The target is the large ribosomal subunit protein uL30m from Ostreococcus, possibly just one domain of it.

Target sequence: MSHLLVTLRRGTAGKPKTILQTLSALGLRKTRDARIVPNDAGARGKLNQVKHLVSVETLEDAERRVEALAKKRALRTPIVSEH

Starting nanobody, numbered sequentially along the chain: QVQLQESGGGLVQAGGSLRLSCAASGTLSRVLSEGWYRQAPGKERELVAGIISGEYLKYADSVKGRFTISRDNAKNTVYLQMNSLKPEDTAVYYCAVLSLDYSRGRRLYRYWGQGTQVTVSS

Predicted starting complex, target first:
């Protein structure tokens, strides 16, 4: 089962109730909130309703992105510690 | 500051069992995934078991039915129960957490422990 990382990118002020309900069902309340959801038809249906407000990537892509950024920082600075 | 500390590794005979623990110190804002990875000499690090969003469990095919991942929320500790151990399970085991850190710009961070050696003799 693959999973998706969903991040709320835009504010919710003034959005229709149906959009707010979909975001609440996804657990997204504030900008930059992120949740992992299963990549299934139900989740994709919800994400389609709010695609203009969220970014979506596979969990694997998100993990690769975070690892690549950490590696790049290590090459540019002598010592980088993830505290 | 977040630190992950593994414990429970050691030397065990084939067929035996070990339980690994991963305790987190410091503040983790929102844990998105957590789990155990292993790396044997000359091989790349691989996922062994993970907990996604605190509810979805994932296991490598090679450990299904033998290993169980679990979490104690009160102790902020993740466990890996390893049964029916085989020599090919020999590796350094690492715990890792992917977290959304509210205090650091709501950016994603991946934290790693220092590793614990598991050696399974035949």
């Amino acid at each position: 089962m693959s999973h998706l990382l969903v991040t709320l990118r835009r504010g919710t002020a003034g959005k229709p109730k149906t959009i707010l309900q979909t975001l609440s069902a996804l657990g997204l309340r504030k900008t930059r909130d992120a949740r992992i959801v299963p990549n299934d038809a139900g989740a994709r249906g919800k994400l389609n309703q709010v695609k203009h407000l969220v970014s979506v990537e596979t969990l694997e892509d998100a993990e690769r992105r975070v690892e690549a950024l950490a590696k790049k920082r290590a090459l540019r600075t002598p010592i980088v510690s993830e505290h | 500051q977040v630190q992950l500390q593994e414990s429970g590794g050691g030397l065990v005979q084939a067929g035996g069992s070990l339980r690994l623990s991963c305790a987190a110190s410091g503040t983790l804002s929102r844990v998105l995934s957590e789990g155990w990875y292993r790396q044997a000499p000359g091989k790349e690090r691989e996922l062994v078991a993970g907990i996604i969003s605190g509810e979805y469990l994932k296991y490598a095919d090679s450990v299904k039915g033998r290993f169980t991942i679990s979490r104690d929320n009160a102790k902020n500790t993740v466990y890996l129960q390893m049964n029916s151990l085989k020599p090919e399970d020999t590796a350094v085991y690492y715990c890792a957490v992917l977290s959304l850190d509210y205090s650091r710009g709501r950016r994603l961070y991946r934290y790693w422990g220092q590793g614990t050696q598991v050696t399974v003799s035949s």

The structures and all effects on binding described here are a prediction model's presumably reasonable guesses, and none was measured.

## Mutant 1: L100N+G105T

The CDR3 substitutions L100N+G105T gave a predicted gain over the starting nanobody. Leu100 had rested against the target's Asp33 and Ala34. Asn100 kept both contacts and added hydrogen bonds to the backbone of target Arg32 and Ala34, which an amide can make and a leucine side chain cannot. Gly105 had only grazed target Arg32, whereas Thr105 hydrogen-bonded to it through the backbone.

Elsewhere, binder Arg30 formed a salt bridge with target Asp33, and binder Leu108 reached target Leu5. The new hydrogen bonds are a plausible source of the gain, though neither substitution was tested alone. This mutant became the parent, the design on which further substitutions were made.

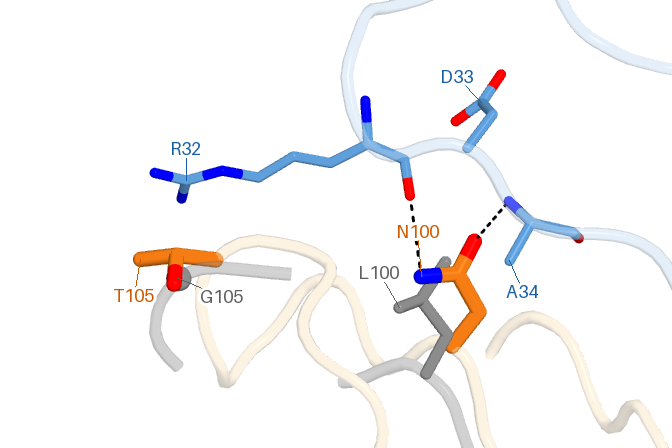
L100N+G105T beside target Arg32, Asp33 and Ala34, with old side chains in gray, new ones in orange and target residues in blue. In every panel, a dashed line is a polar contact in that particular model; the description keeps to bonds found in a majority of the models.

## Mutant 2: R30S+N100L

R30S+N100L came out behind the parent in the prediction. In CDR1, Arg30 had lain against target Asp33 and Arg35, pairing with the first while sitting close to the like charge of the second. The short Ser30 found no stable partner. Restoring leucine at binder position 100 removed both hydrogen bonds to the target backbone and left only the contact with Asp33.

Binder Ser33 gained a hydrogen bond to target Glu63, but binder Leu32, Ser53 and Tyr56 each lost a contact. Either substitution could have been costly, and neither was kept.

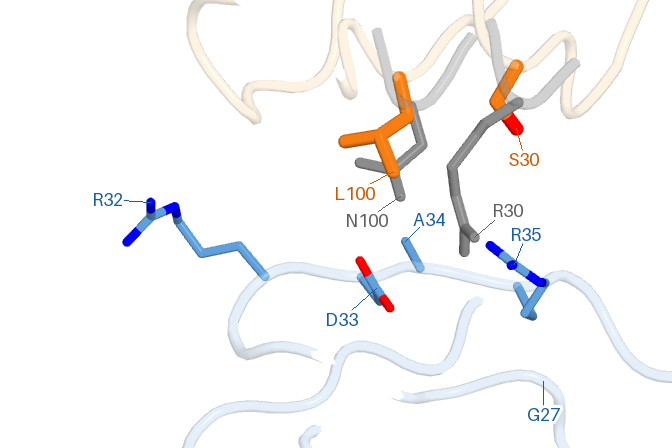
R30S+N100L with target Gly27, Arg32, Asp33, Ala34 and Arg35.

## Mutant 3: R107E

R107E, in CDR3, produced a large predicted loss. Arg107 had been near the target's Arg73, so reversing its charge might seem a way to turn repulsion into attraction. Instead, Glu107 merely brushed target Arg65, and the nanobody shifted on the target. Binder Asn100 lost its contact with target Asp33 and its hydrogen bond to Ala34, while binder Arg106 left target Lys30.

The contacts do not explain why the pose moved. Two nearby like charges are evidently not enough reason to reverse one of them, and Arg107 stayed.

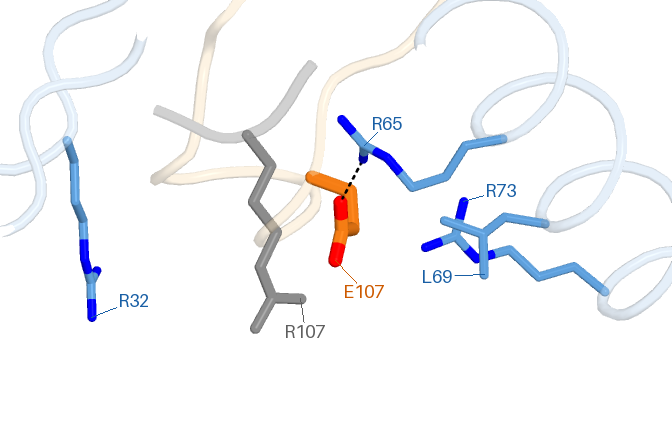
R107E with target Arg32, Arg65, Leu69 and Arg73.

## Mutant 4: L98F+T105G

With L98F+T105G, the design came out ahead in the prediction. Leu98 in CDR3 had made only glancing contact with target Ile36 and Leu59. The larger Phe98 packed against target Leu5, Leu59, Ala62, Glu63 and Val66, a mostly nonpolar surface where a strand meets a helix. The ring probably filled space that leucine had left open, although it was not tested separately. Gly105 retained the backbone hydrogen bond to target Arg32, so that bond did not require threonine.

Binder Leu32 also reached target Leu5, and binder Ser33 bonded to target Glu63. In CDR2, Ser53 traded its hydrogen bond to target Ile36 for simple packing, and Tyr56 lost target Pro38. This became the parent, carrying L98F and L100N.

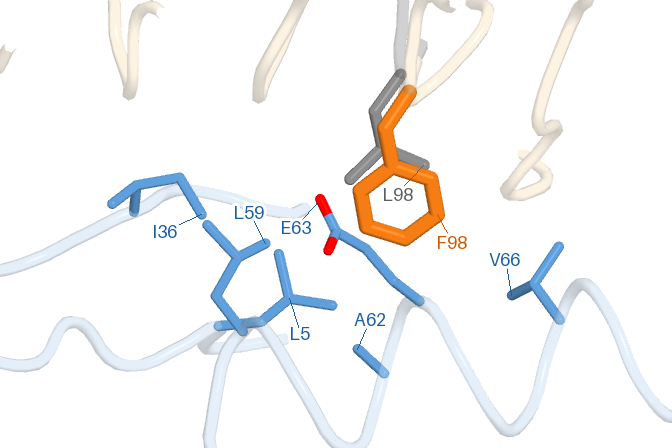
L98F with target Leu5, Ile36, Leu59, Ala62, Glu63 and Val66.

## Mutant 5: L32F

A predicted loss followed L32F in CDR1. Phe32 touched the same target residues as Leu32 had, namely Leu5, Ala34 and Ile36, so the extra bulk found no new partner. Meanwhile, binder Asn100 lost both hydrogen bonds to the target backbone and its packing against Ala34. The ring may have crowded the strand that Asn100 needs to approach closely. The parent kept its leucine.

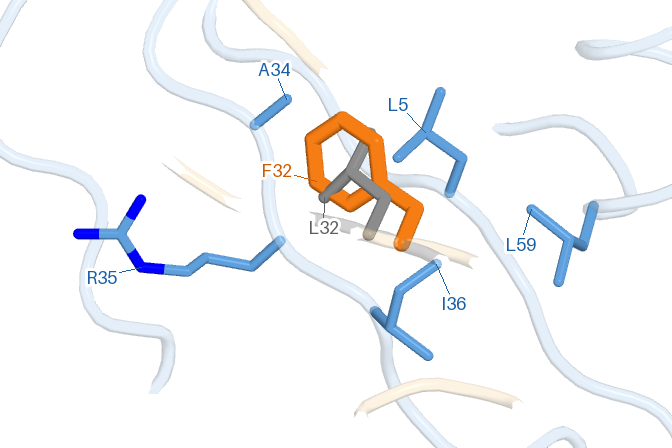
L32F with target Leu5, Ala34, Arg35, Ile36 and Leu59.

## Mutant 6: I52H

The CDR2 substitution I52H fell behind in the prediction and was dropped. Ile52 had packed against target His3 and Leu59, and His52 touched both of these as well as Ile36. Binder Ser53 and Tyr56 recovered their earlier contacts, and binder Arg30 bonded to the backbone of target Gly27. However, Arg30 left target Arg35, binder Leu32 left target Leu5, and binder Ser33 lost its bond to target Glu63.

This exchange does not clearly account for the result. A polar imidazole may simply be less suited than isoleucine to lying between the target's nonpolar Ile36 and Leu59.

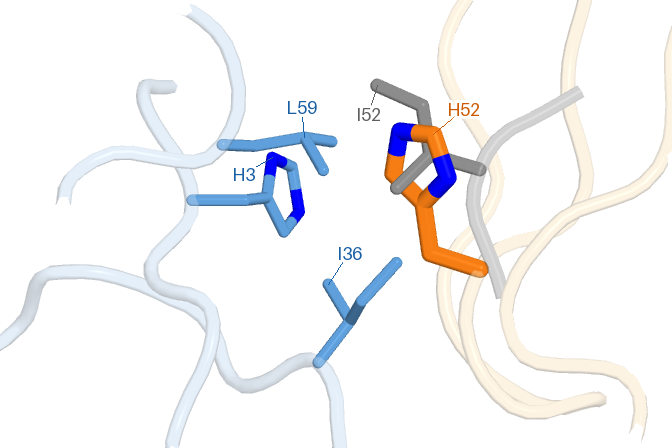
I52H with target His3, Ile36 and Leu59.

## Mutant 7: R106Y

R106Y resulted in a predicted loss. Arg106 in CDR3 had lain along target Lys30 and Arg32 despite their positive charges, donating a hydrogen bond to the backbone of Thr31 and forming a salt bridge with Asp33. Tyr106 preserved the packing and removed the like charge, but made neither polar interaction. Those interactions apparently outweighed any repulsion, and the arginine was retained.

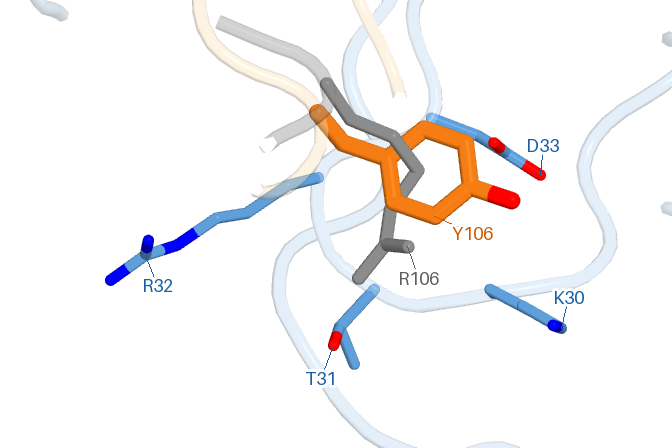
R106Y with target Lys30, Thr31, Arg32 and Asp33.

## Mutant 8: R30E

The prediction put R30E far behind the parent. Arg30 had paired with target Asp33 and packed against target Arg35. Glu30 might have paired with Arg35 in turn, but it made no lasting contact, perhaps because the acidic Asp33 lay so close. The disturbance extended to CDR3, where Asn100 lost its hydrogen bond to target Ala34 and Arg106 lost its hold on target Lys30 and Thr31. The substitution was discarded.

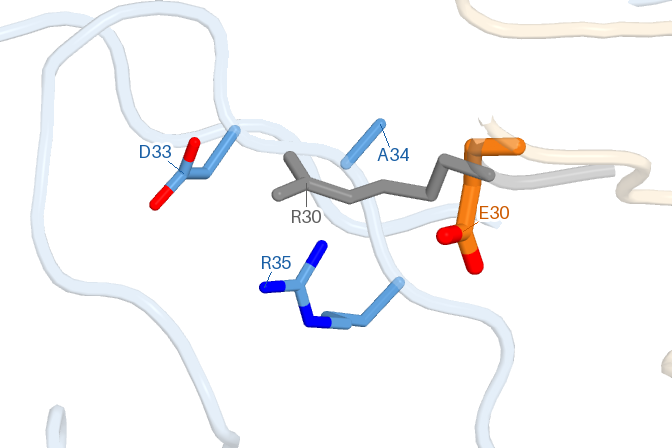
R30E with target Asp33, Ala34 and Arg35.

## Mutant 9: F98Y+N100K

F98Y+N100K brought a large predicted loss and was not kept. The mutant could not be placed on the target with confidence, so its contacts are unknown. Tyrosine would add a hydroxyl where Phe98 had met the largely nonpolar surface around target Leu59 and Val66. Lysine would replace the compact amide that had bonded to the target backbone with a long, charged chain. Either could be disruptive, and the pair does not reveal which mattered more.

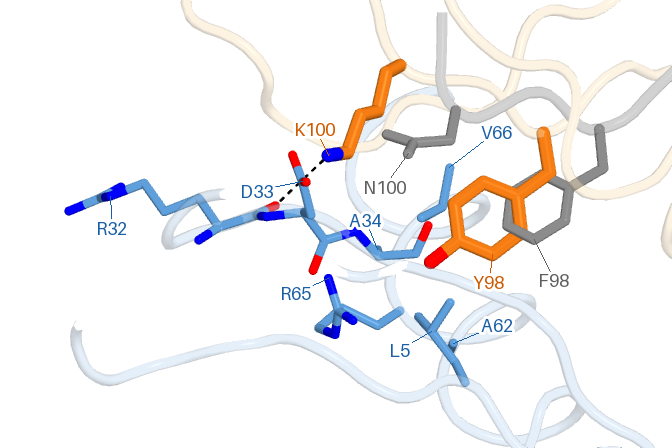
F98Y+N100K with target Leu5, Arg32, Asp33, Ala34, Ala62, Arg65 and Val66.

## Mutant 10: R106D+L108Y

R106D+L108Y also trailed the parent in the prediction. Asp106 formed a salt bridge with target Arg32 but gave up the arginine's contacts with target Lys30, Thr31 and Asp33. Tyr108 packed against target Leu5 and Val66, just as Leu108 had.

In the nanobody's framework, Arg45 gained a salt bridge with target Glu67, while CDR3's Arg104 came near the like charge of target Arg32. Binder Arg30, Leu32 and Ser53 each lost a packing contact. The new salt bridges apparently did not compensate, and the parent stood.

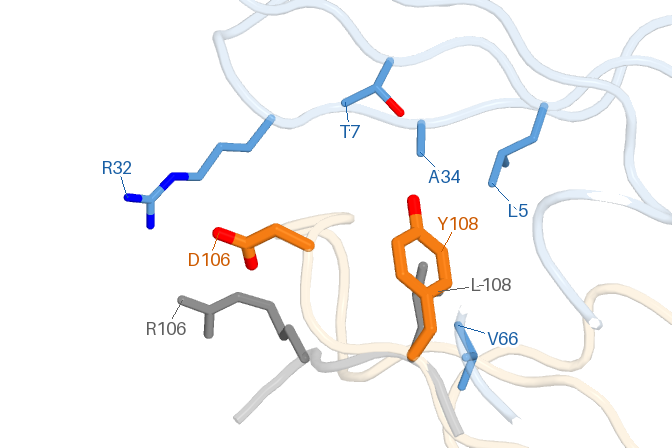
R106D+L108Y with target Leu5, Thr7, Arg32, Ala34 and Val66, the old binder laid onto the new pose.

## Mutant 11: Y56F+Y109L

Y56F+Y109L left predicted binding about the same. Tyr56 in CDR2 had touched target Met1 and His3, and Phe56 kept only His3. In CDR3, Leu109 skimmed target Val66 as lightly as Tyr109 had. This suggests that neither the hydroxyl at binder position 56 nor the ring at 109 contributed much. With no advantage, the substitutions were not carried forward.

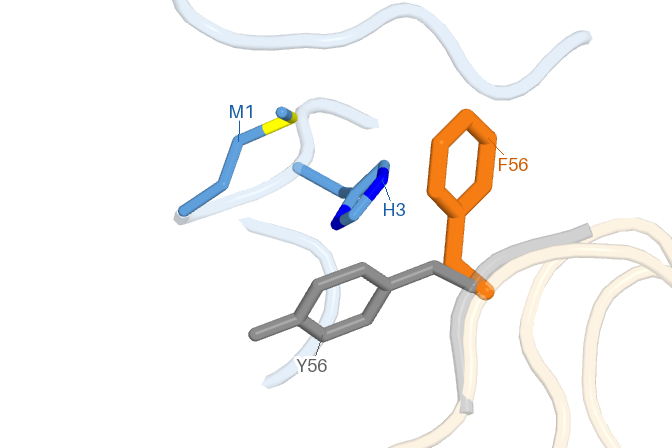
Y56F with target Met1 and His3.

## Mutant 12: L32G+L108Y

The outcome of L32G+L108Y was a large predicted loss. Without a side chain, Gly32 abandoned target Leu5 and Ala34 and scarcely reached Ile36. Tyr108 left target Val66 and settled against Leu5, Ala34 and Ile36, the very residues that binder Leu32 had covered.

The pose shifted, binder Ser53 lost target Ile36, and binder Asn100 lost its bond to target Arg32 and its packing on Ala34. Covering the same patch from another loop did not seem to replace Leu32. Both leucines stayed.

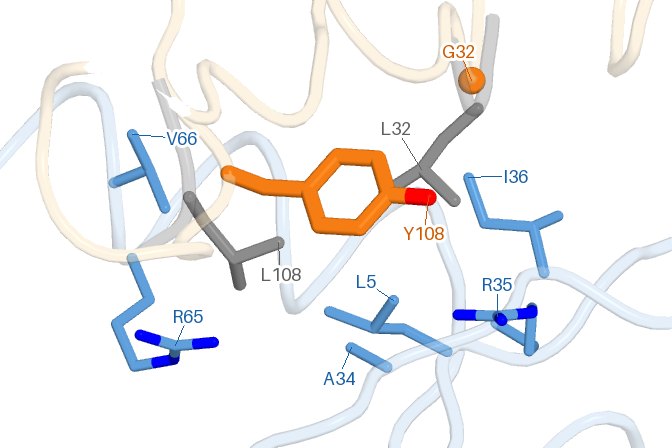
L32G+L108Y with target Leu5, Ala34, Arg35, Ile36, Arg65 and Val66.

## Mutant 13: Y102D

Y102D finished roughly level with the parent in the prediction. Tyr102 in CDR3 had been in only faint contact with target Lys30 and Asp33. Asp102 placed a negative charge near that same Asp33, while binder Arg106 gained packing against it. The position was probably exposed enough in this parent to tolerate the charge, but the substitution was not adopted.

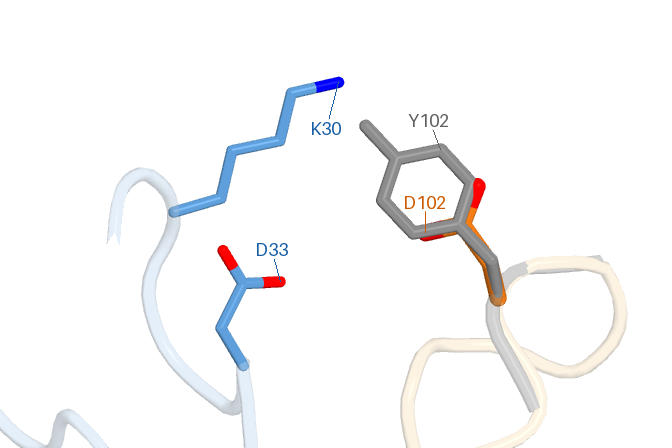
Y102D with target Lys30 and Asp33.

## Mutant 14: L32V+Y109H

For L32V+Y109H, the prediction showed a loss. The shorter Val32 still met target Leu5 and Ile36 but no longer reached Ala34. His109, like the tyrosine before it, hardly touched target Val66. The pose moved, binder Leu108 came away from Val66, and the mutant was set aside.

Binder position 109 had tolerated leucine, which makes L32V the likelier cause without proving it. Together with the phenylalanine and glycine mutants, this suggests that position 32 prefers a side chain of leucine's size.

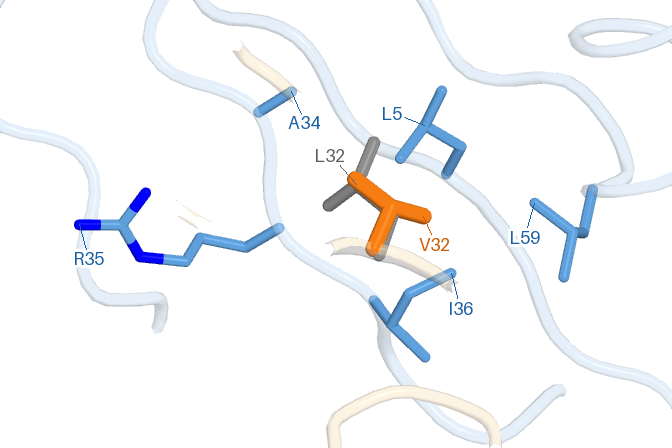
L32V with target Leu5, Ala34, Arg35, Ile36 and Leu59.

## Mutant 15: S53Y+R106W

S53Y+R106W came out far behind in the prediction. No reliable pose emerged, so any explanation rests on the parent's contacts. Ser53 had sat against target Ile36, where a tyrosine might not fit. Tryptophan at binder position 106 could not reproduce the arginine's salt bridge with target Asp33, a shortcoming shared by tyrosine and aspartate. The two effects cannot be separated, and neither substitution was kept.

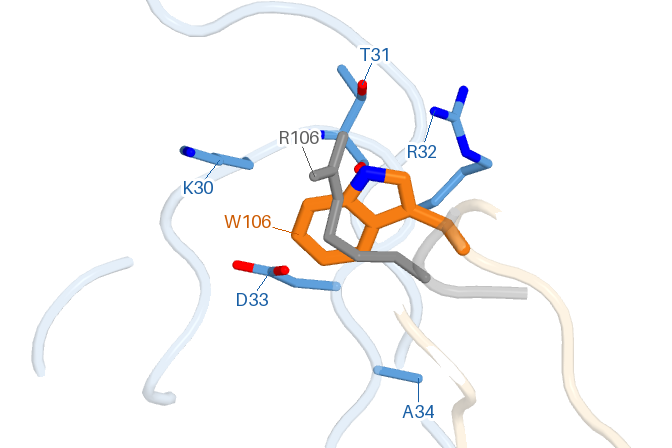
R106W with target Lys30, Thr31, Arg32, Asp33 and Ala34, the mutant laid onto the parent's pose.

## Mutant 16: R30I

R30I yielded a predicted gain. Ile30 gave up the salt bridge with target Asp33 but kept the packing against target Arg35, now without a competing positive charge. Binder Tyr102 also gained a hydrogen bond to Arg35.

The hydrocarbon part of an arginine is a reasonable surface for a nonpolar side chain. Serine and glutamate had both failed to hold this contact, so the benefit probably came from keeping the packing while removing the charge. The substitution was kept.

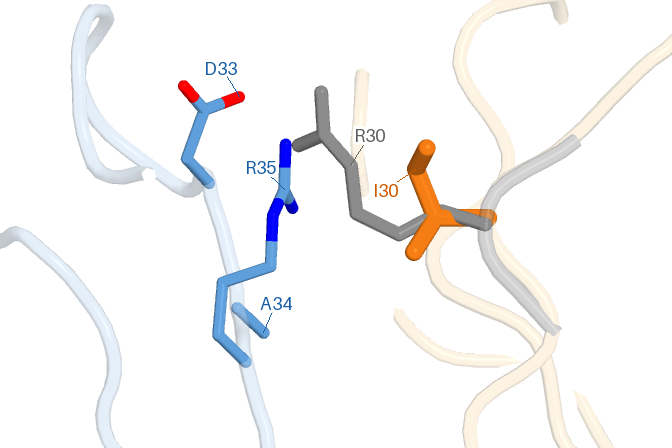
R30I with target Asp33, Ala34 and Arg35.

## The resulting design

The best design overall was mutant 16, carrying R30I+L98F+L100N. It came out far ahead of the starting nanobody in the prediction, with a confidently modelled interface.

Final sequence: QVQLQESGGGLVQAGGSLRLSCAASGTLSIVLSEGWYRQAPGKERELVAGIISGEYLKYADSVKGRFTISRDNAKNTVYLQMNSLKPEDTAVYYCAVFSNDYSRGRRLYRYWGQGTQVTVSS

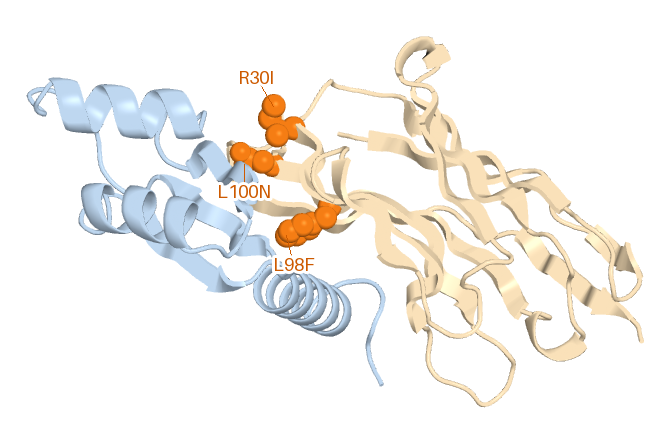
The final complex, with the target in pale blue, the binder in pale orange and the side chains that differ from the start as orange spheres.

## What this target wants from a binder

The predictions favor well-fitted nonpolar side chains over the target's Leu5, Ile36, Leu59, Ala62 and Val66. In the binder, these were an aromatic ring at position 98, leucines at 32 and 108, and isoleucine at 52. Isoleucine at 30 extended the packing to target Arg35.

Along target residues 30 to 35, the predictions favor hydrogen-bonding partners: a compact amide at binder position 100 for the backbone of Arg32 and Ala34, and an arginine at 106 for the backbone of Thr31. In the final model, binder Tyr102 also bonded to target Asp33 and Arg35. On the target's helix, Glu63 paired with binder Ser33 and Arg110, and Glu67 with binder Trp112, though these positions were never varied. Binder positions 56 and 109 appeared more forgiving.

The predictions argue against resizing binder Leu32, putting histidine at 52, replacing Arg106, or placing glutamate at 30 or 107. Near this target's basic residues, they favor preserving packing and backbone hydrogen bonds over simply supplying an opposite charge.